# Antibody substitutions against a 2Fe-2S ferredoxin

The target is a 2Fe-2S ferredoxin: MEKPKHHIFVSASFRLTGKQKGFCQGKDAAEIVQMIAEEIDNQGVSDEIMVSTTGCLNLCDQGPIVIVYPENVWYGGVTSEDAEDIVSAVLGGTVVERLVIT

The starting antibody Fv is: VH: EVQLVESGGGLVKPGGSLRLSCAASGFTFSSRRMHWVRQTPEKRLEWVATILQSGSRTYFPDSVKGRFTISRDNAKNSLYLQMNSLRAEDTAVYYCARQGGSSFLSYRYAMDVWGQGTTVTVSS VL: DIVMTQTPLSLSVTPGQPASISCKSSQRLVSVLGLNRLNWYLQKPGQSPQLLIYYASNRASGVPDRFSGSGSGTDFTLKISRVEAEDVGVYYCMQSHGTSRTFGGGTKVEIK

Structure prediction before any mutation:
Amino acid sequence: MEKPKHHIFVSASFRLTGKQKGFCQGKDAAEIVQMIAEEIDNQGVSDEIMVSTTGCLNLCDQGPIVIVYPENVWYGGVTSEDAEDIVSAVLGGTVVERLVIT
Amino acid sequence: EVQLVESGGGLVKPGGSLRLSCAASGFTFSSRRMHWVRQTPEKRLEWVATILQSGSRTYFPDSVKGRFTISRDNAKNSLYLQMNSLRAEDTAVYYCARQGGSSFLSYRYAMDVWGQGTTVTVSS
Amino acid sequence: DIVMTQTPLSLSVTPGQPASISCKSSQRLVSVLGLNRLNWYLQKPGQSPQLLIYYASNRASGVPDRFSGSGSGTDFTLKISRVEAEDVGVYYCMQSHGTSRTFGGGTKVEIK
């Protein structure tokens, strides 16, 4: 197994028995993961960038959350429309400023 | 109503330059990847440029790479194509086109709205 | 480069009869999600191209049921079940796999 150069994590804020409060439930984290994966494939960089889901990060008020390592960049309010910019920013060594949370 | 309106076409000599503009209205311009596509006199369609939503990345076929530059001004809802070192084979109708859909699996990666085109003629 | 080959170059069709257009790609167009990144456009006389089909088989909004797309991998087909006068024009396939876009050479459909 070769380690990716970058790893994108998407917060999947599901409860086993119910819905999460906040933006995480209304924005469909699965759609975000799928579109990021589709764009990684589209760019031909599956050997460089991996995308995975996380469980709830207790940040649903700022969600959906996307995190990029090793860059340690945290994005909030993400939709599937942002997938191309997120992947592009990883490849270019920059950030999507409008999405950055503090 | 969604609209794309190209302008800036004209007659230019080989080696010359032109700048095309595309004015967008009726949708959130900054949320959509945009393209330029040209149609030759033989009616072939050829993609010539793509720009991502933020302008962070651009893509070109080898036939125009290094000669054409694509840019956007999201505050003005405007898309541009700078064409340098023009050749006779660049003669075409130039369309701007919007990448489809914001919903997952909608028209994504297709070009769902096209402008009316602007004509570029490169000849002596 | 992904080369797109359309056949036939032209069709002359009696009104109400079916038409079929083939598009073949030099590479597979399937994504990691199993989606075929193949699109169909119609350019009516004097107009800009308009999207008919995306992801090989999905009709764009407002496109009549008589248009259907099929195929996967490298072989794709557009069918018109009953050709009408407003269907006259040039049909193009386009691959949207990766960062490039490549159009087929076009198929002219006429009424005769």

All structures and binding effects described here are computed predictions, not measurements.

## The heavy loops and the edge of light CDR3

Trial 1 changes Y to G at heavy position 59 and R to E at heavy 108, numbering each chain sequentially. The tyrosine hydrogen-bonds to target Q43, while the arginine lies against target M35 and forms a salt bridge with E84. The modelled interaction gets weaker, so the starting design remains the parent sequence. No reliable pose emerges. A glutamate near target E84 may be repelled, but removing the tyrosine ring could matter as much.

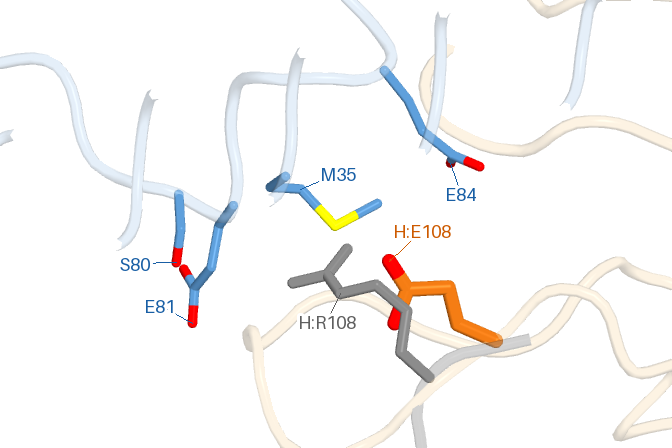
Heavy R to E at 108 beside target M35, S80, E81 and E84, with the old side chain gray, the new one orange and target residues blue. These views use one predicted model apiece and draw its polar contacts as dashes; the text counts only contacts that most of the models share.

Trial 2 substitutes H to K at light 97, where the histidine only grazes target D41 and N42. The modelled interaction gets stronger, and the lysine is kept. It merely brushes target N42, and light R37 loses its salt bridge to target D41, so the contacts do not explain the gain. Extra positive charge may simply suit this acidic surface.

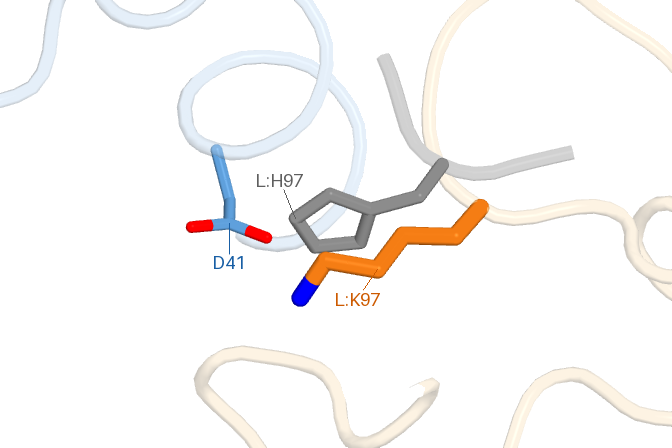
Light H to K at 97, with target D41.

Trial 3 combines S to R at heavy 31, R to Y at heavy 32, Q to L at heavy 99 and V to N at light 32. The serine hydrogen-bonds to target E81 and the arginine pairs with its charge; the glutamine bonds to target E84, and the valine rests on target D41. The modelled interaction becomes far weaker, and the set is dropped. The variant cannot be placed with confidence, though removing polar partners of the target's glutamates is a plausible cost.

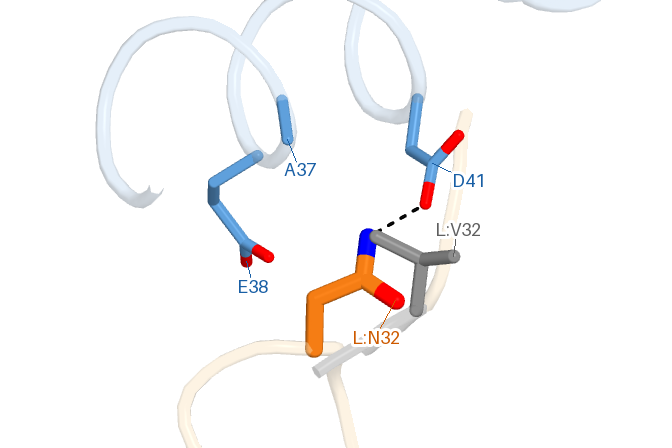
Light V to N at 32, with target A37, E38 and D41.

Trial 4 makes S to T at heavy 56, G to E at heavy 101, S to P at heavy 103 and G to P at light 98. Heavy S56 hydrogen-bonds to target S88, heavy G101 and S103 skim target E81 and E31 respectively, and the light G98 backbone bonds to target N42. The result is a much weaker modelled interaction, and the parent sequence stands. With no dependable pose, we can only suspect that the prolines distort their loops or that the added acid is repelled.

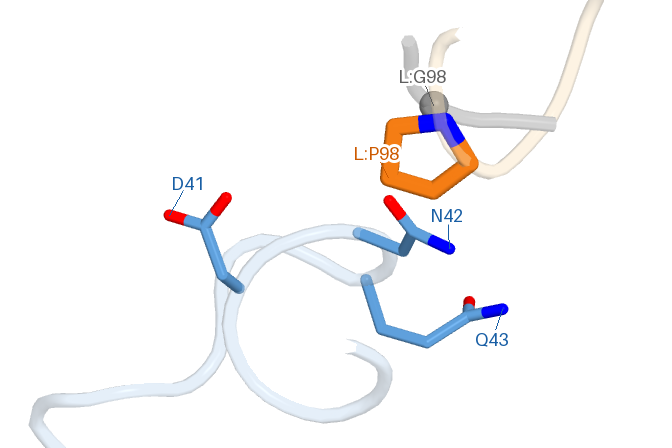
Light G to P at 98, overlaid on the parent pose with target D41, N42 and Q43.

## Heavy CDR2 and CDR3 against the target helices

Trial 5 changes Q to R at heavy 53 and F to L at heavy 104. The glutamine hydrogen-bonds to target E84 and the E81 backbone, while the phenylalanine hardly reaches target E31 in the parent model. The modelled interaction strengthens, and both substitutions enter the parent sequence.

Heavy R53 keeps hydrogen bonds to those residues, lies along target E84 and D85, and forms a salt bridge with D85, although it nears the like charge of target R98. Heavy L104 settles against target Q34, M35 and E38. Elsewhere, heavy R108 gains salt bridges to target E39 and E84, while heavy S31 and S54 lose hydrogen bonds. Charge pairing and a snugger aliphatic fit could both contribute, and this trial cannot separate them.

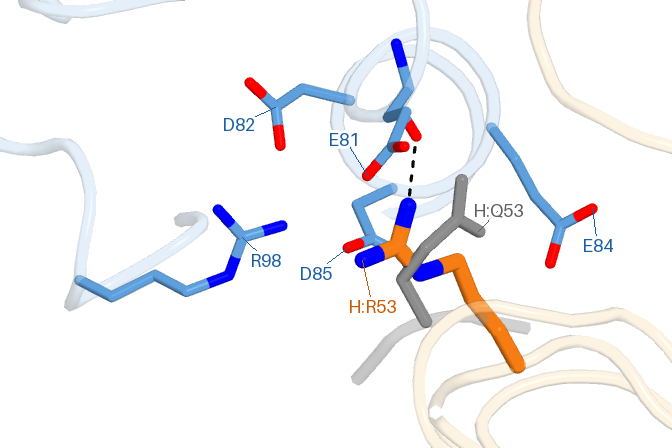
Heavy Q to R at 53, with target E81, D82, E84, D85 and R98.

Trial 6 shortens L to V at heavy 52, which sits against target E84. This weakens the modelled interaction, so leucine stays. Valine still touches E84, but heavy R53 no longer packs there, and heavy R33 loses its hydrogen bond to target N42. The longer side chain probably helps seat its neighbours.

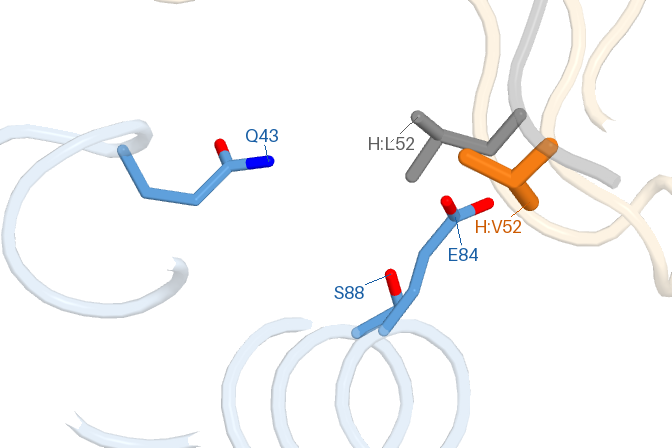
Heavy L to V at 52, with target Q43, E84 and S88.

Trial 7 brings Y to S at heavy 107, R to P at heavy 108, L to N at light 35 and S to N at light 96. The tyrosine has no persistent contact, whereas the arginine touches target M35 and forms salt bridges with E39 and E84. Light L35 and S96 just graze target E38 and N42 respectively. The modelled interaction gets stronger, and all four are carried forward.

The new residues themselves make little contact, and the proline only brushes target M35. However, heavy Y109 now packs against target E38, and light Y55 hydrogen-bonds to it. Proline may favor a useful loop shape, though no single substitution can take the credit. In this combination, the arginine's salt bridges are dispensable.

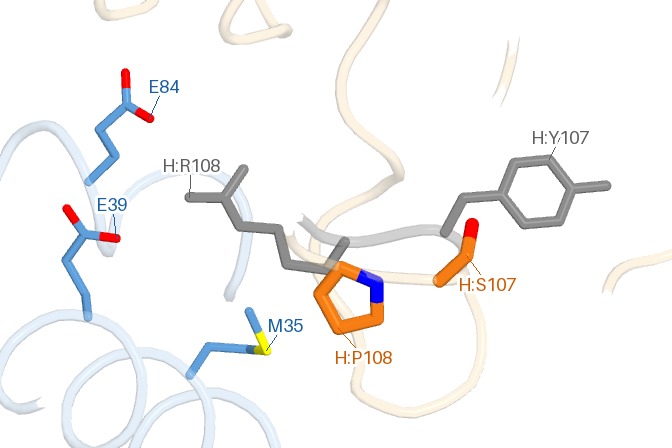
Heavy R to P at 108 and Y to S at 107, with target M35, E39 and E84.

Trial 8 pairs R to S at heavy 57 with G to A at light 98. The arginine leans on target L91, and the glycine backbone bonds to target N42. The modelled interaction weakens sharply, and neither is kept. Serine makes no lasting contact, alanine loses the backbone bond, and heavy Y59 lets go of target Q43. Lost reach in the heavy chain, crowding by the new methyl in the light chain, or both may be responsible.

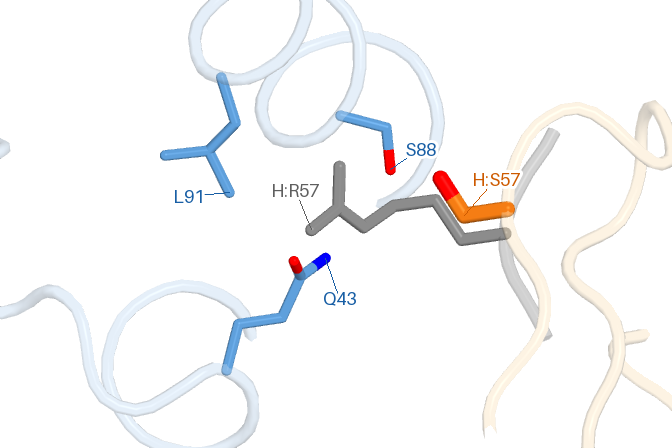
Heavy R to S at 57, with target Q43, S88 and L91.

Trial 9 substitutes S to D at heavy 56, the hydrogen-bond partner of target S88. The modelled interaction is about unchanged, and the parent sequence keeps serine. Aspartate finds no stable partner, which suggests that this bond contributes little.

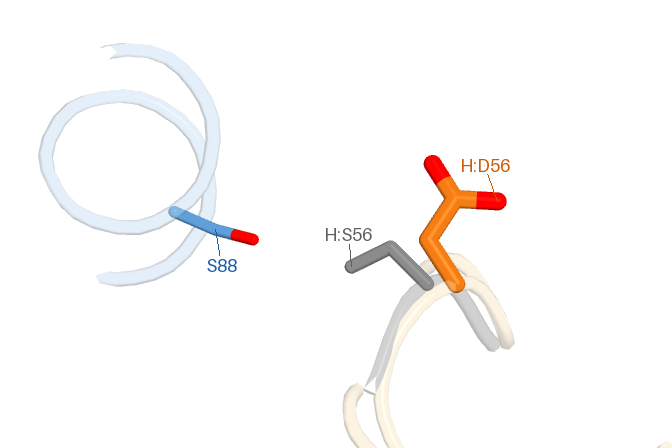
Heavy S to D at 56, with target S88.

## The surface around target E38 and N42, and its periphery

Trial 10 changes S to N at heavy 102, Y to H at heavy 109, N to H at light 96 and T to S at light 99. Heavy S102 touches target E81 and bonds through its backbone to target S80. Heavy Y109 lies across target E38 and N42 and hydrogen-bonds to E39. Light N96 grazes target N42, and light T99 rests on target Q43.

The modelled interaction comes out far weaker, and the set is discarded. Heavy N102 adds contacts, but heavy H109 bonds to target N42 instead of E39, and light S99 leaves target Q43. Histidine may be too short to replace the tyrosine hydroxyl, although its effect is not isolated.

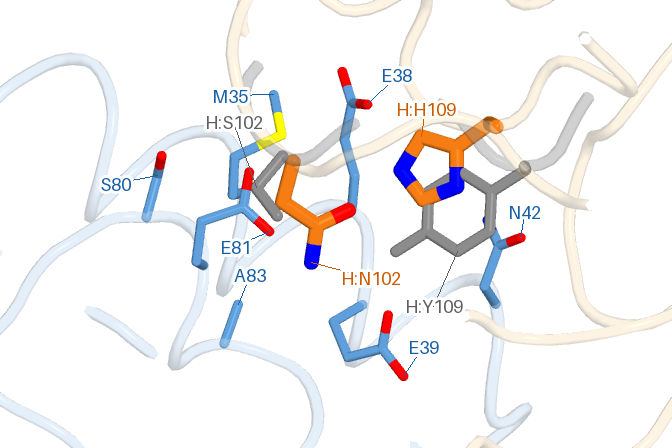
Heavy S to N at 102 and Y to H at 109, with target M35, E38, E39, N42, S80 and E81.

Trial 11 makes A to F at light 60, a position with no regular target contact. The modelled interaction stays essentially level, and alanine is retained. Phenylalanine makes no contact either, apparently lying too far away to matter.

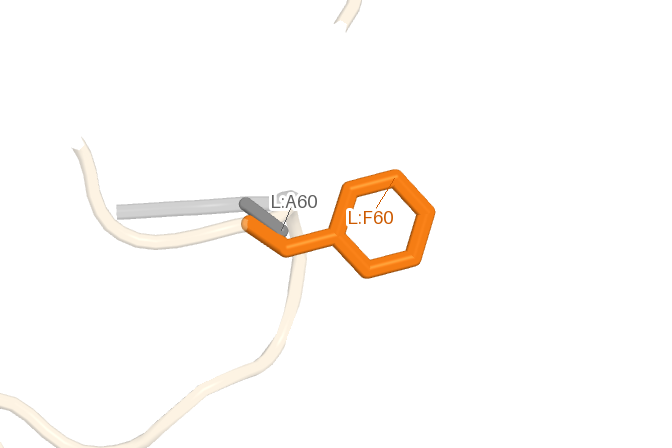
Light A to F at 60, with no target residue near enough to draw.

Trial 12 combines R to N at heavy 53 with V to Y at light 32. The arginine engages target E81, E84 and D85, and the valine sits on target A37 and D41. A weaker modelled interaction leaves the parent sequence as it is. Asparagine bonds to target E84 but gives up E81 and the D85 salt bridge, while tyrosine holds D41 but not A37. The lost charge pair is a likely cost, possibly alongside a poorer fit for the ring.

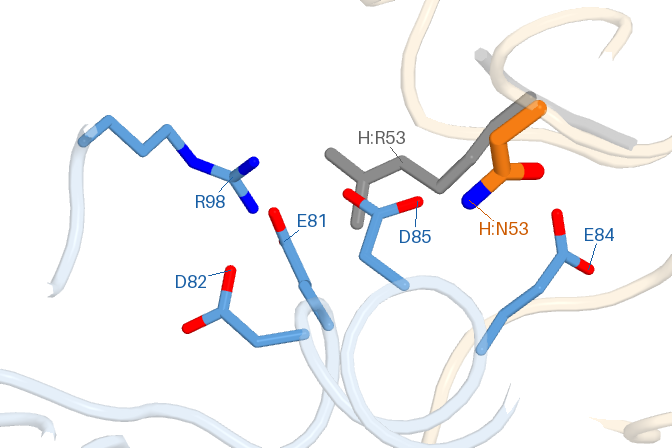
Heavy R to N at 53, with target E81, D82, E84, D85 and R98.

Trial 13 introduces S to A at heavy 102, Y to S at heavy 109, R to L at light 37 and G to K at light 98. Heavy S102 meets target S80 and E81, and heavy Y109 spans target E38, E39 and N42. Light R37 forms salt bridges with target E38 and D41, and light G98 bonds to target N42. The modelled interaction gets much weaker, and nothing is carried forward. No trustworthy pose results, perhaps because this stretch of target helix loses several partners at once.

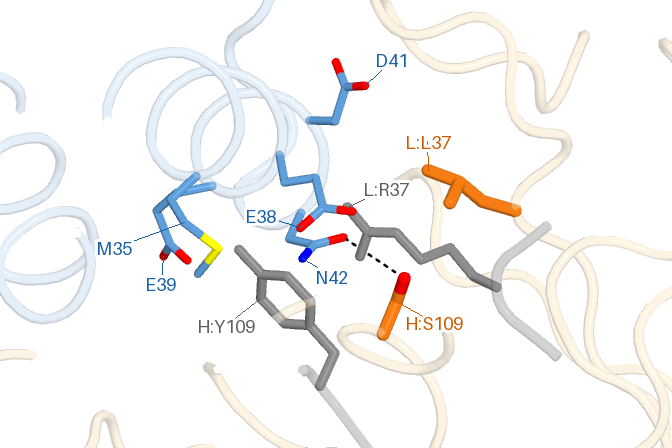
Heavy Y to S at 109 and light R to L at 37, with target M35, E38, E39, D41 and N42.

Trial 14 makes L to Q at heavy 104 and, in the light chain, S to R at 31, R to L at 37 and T to K at 99. The leucine packs against target Q34 and M35, the serine bonds to E38, the arginine pairs with E38 and D41, and the threonine touches Q43. The modelled interaction weakens, so the parent sequence holds.

Light R31 picks up a salt bridge to target D41 and light K99 a backbone bond to target N42, but light L37 loses contact and heavy Q104 leaves target M35. The new polar contacts seem not to repay the losses at target E38 and M35.

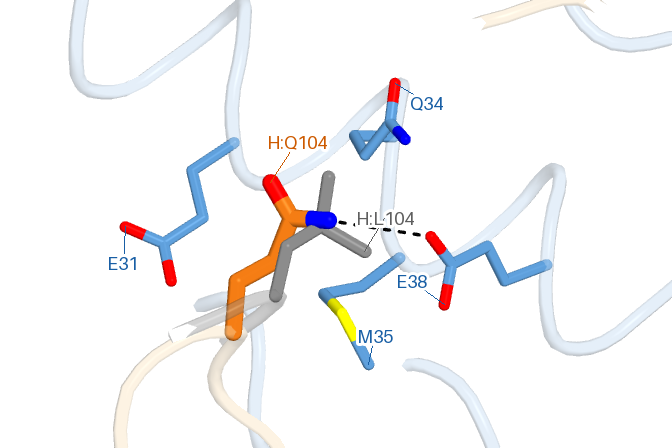
Heavy L to Q at 104, with target E31, Q34, M35 and E38.

Trial 15 restores starting residues in the heavy chain, with L to F at 104, S to Y at 107 and P to R at 108, and adds V to I at light 30. The leucine contacts target Q34 and M35, the proline skims M35, and the other two have no steady partner. The modelled interaction gets weaker, and the variant is set aside.

Both rings reach target M35, and heavy Y107 bonds to target E39, while the arginine and isoleucine make no lasting contact. Meanwhile, heavy S102 loses its bond to target S80, and heavy Y109 its bond to the target E39 backbone. The bulkier loop may gain its contacts by displacing more useful ones.

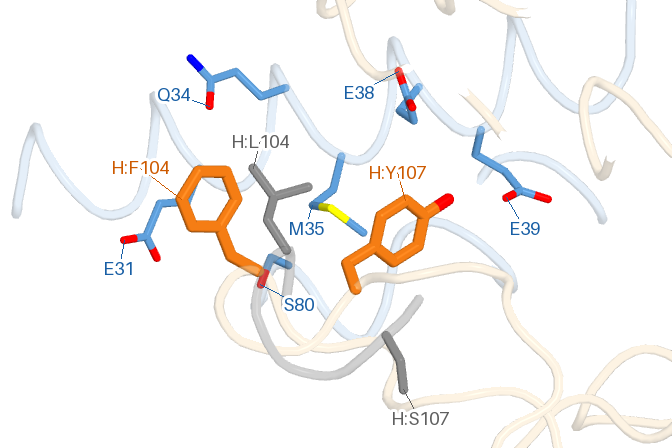
Heavy L to F at 104 and S to Y at 107, with the parent overlaid on the new pose beside target E31, Q34, M35, E38, E39 and S80.

## The whole interface

The best design comes from trial 7 and includes the substitutions of trials 2 and 5. Its modelled interaction is far stronger than that of the starting design, though the interface is predicted with only moderate confidence.

Its sequence is: VH: EVQLVESGGGLVKPGGSLRLSCAASGFTFSSRRMHWVRQTPEKRLEWVATILRSGSRTYFPDSVKGRFTISRDNAKNSLYLQMNSLRAEDTAVYYCARQGGSSLLSSPYAMDVWGQGTTVTVSS VL: DIVMTQTPLSLSVTPGQPASISCKSSQRLVSVLGNNRLNWYLQKPGQSPQLLIYYASNRASGVPDRFSGSGSGTDFTLKISRVEAEDVGVYYCMQNKGTSRTFGGGTKVEIK

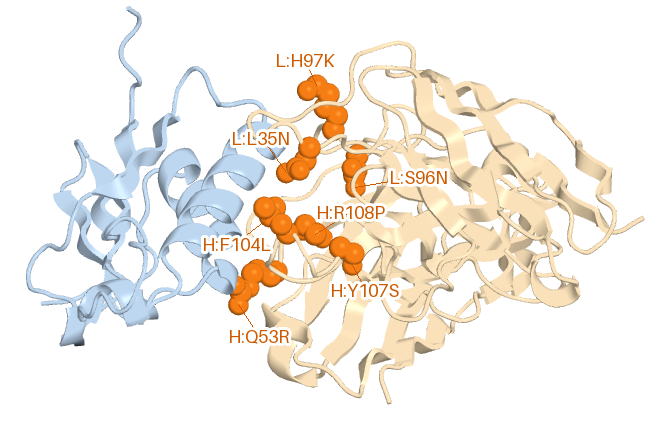
The final complex, with the target pale blue, the binder pale orange and side chains that differ from the start as orange spheres.

The predictions favor basic side chains facing the target's acidic helices: heavy R33 at target E39 and E84, heavy R53 at target D85, and light R37 at target E38 and D41. Single substitutions support lysine over histidine at light 97 and leucine over valine at heavy 52. Grouped substitutions suggest, less firmly, leucine at heavy 104 against target Q34 and M35, compact residues at heavy 107 and 108, tyrosine at heavy 109 reaching target E39, and a long side chain at heavy 57.

Heavy 56 tolerates aspartate, and light 60 tolerates phenylalanine. The predictions argue against adding acids to heavy CDR3, stripping the partners of target E38 and E39, or replacing glycine at light 98, although each of these changes appears only alongside others.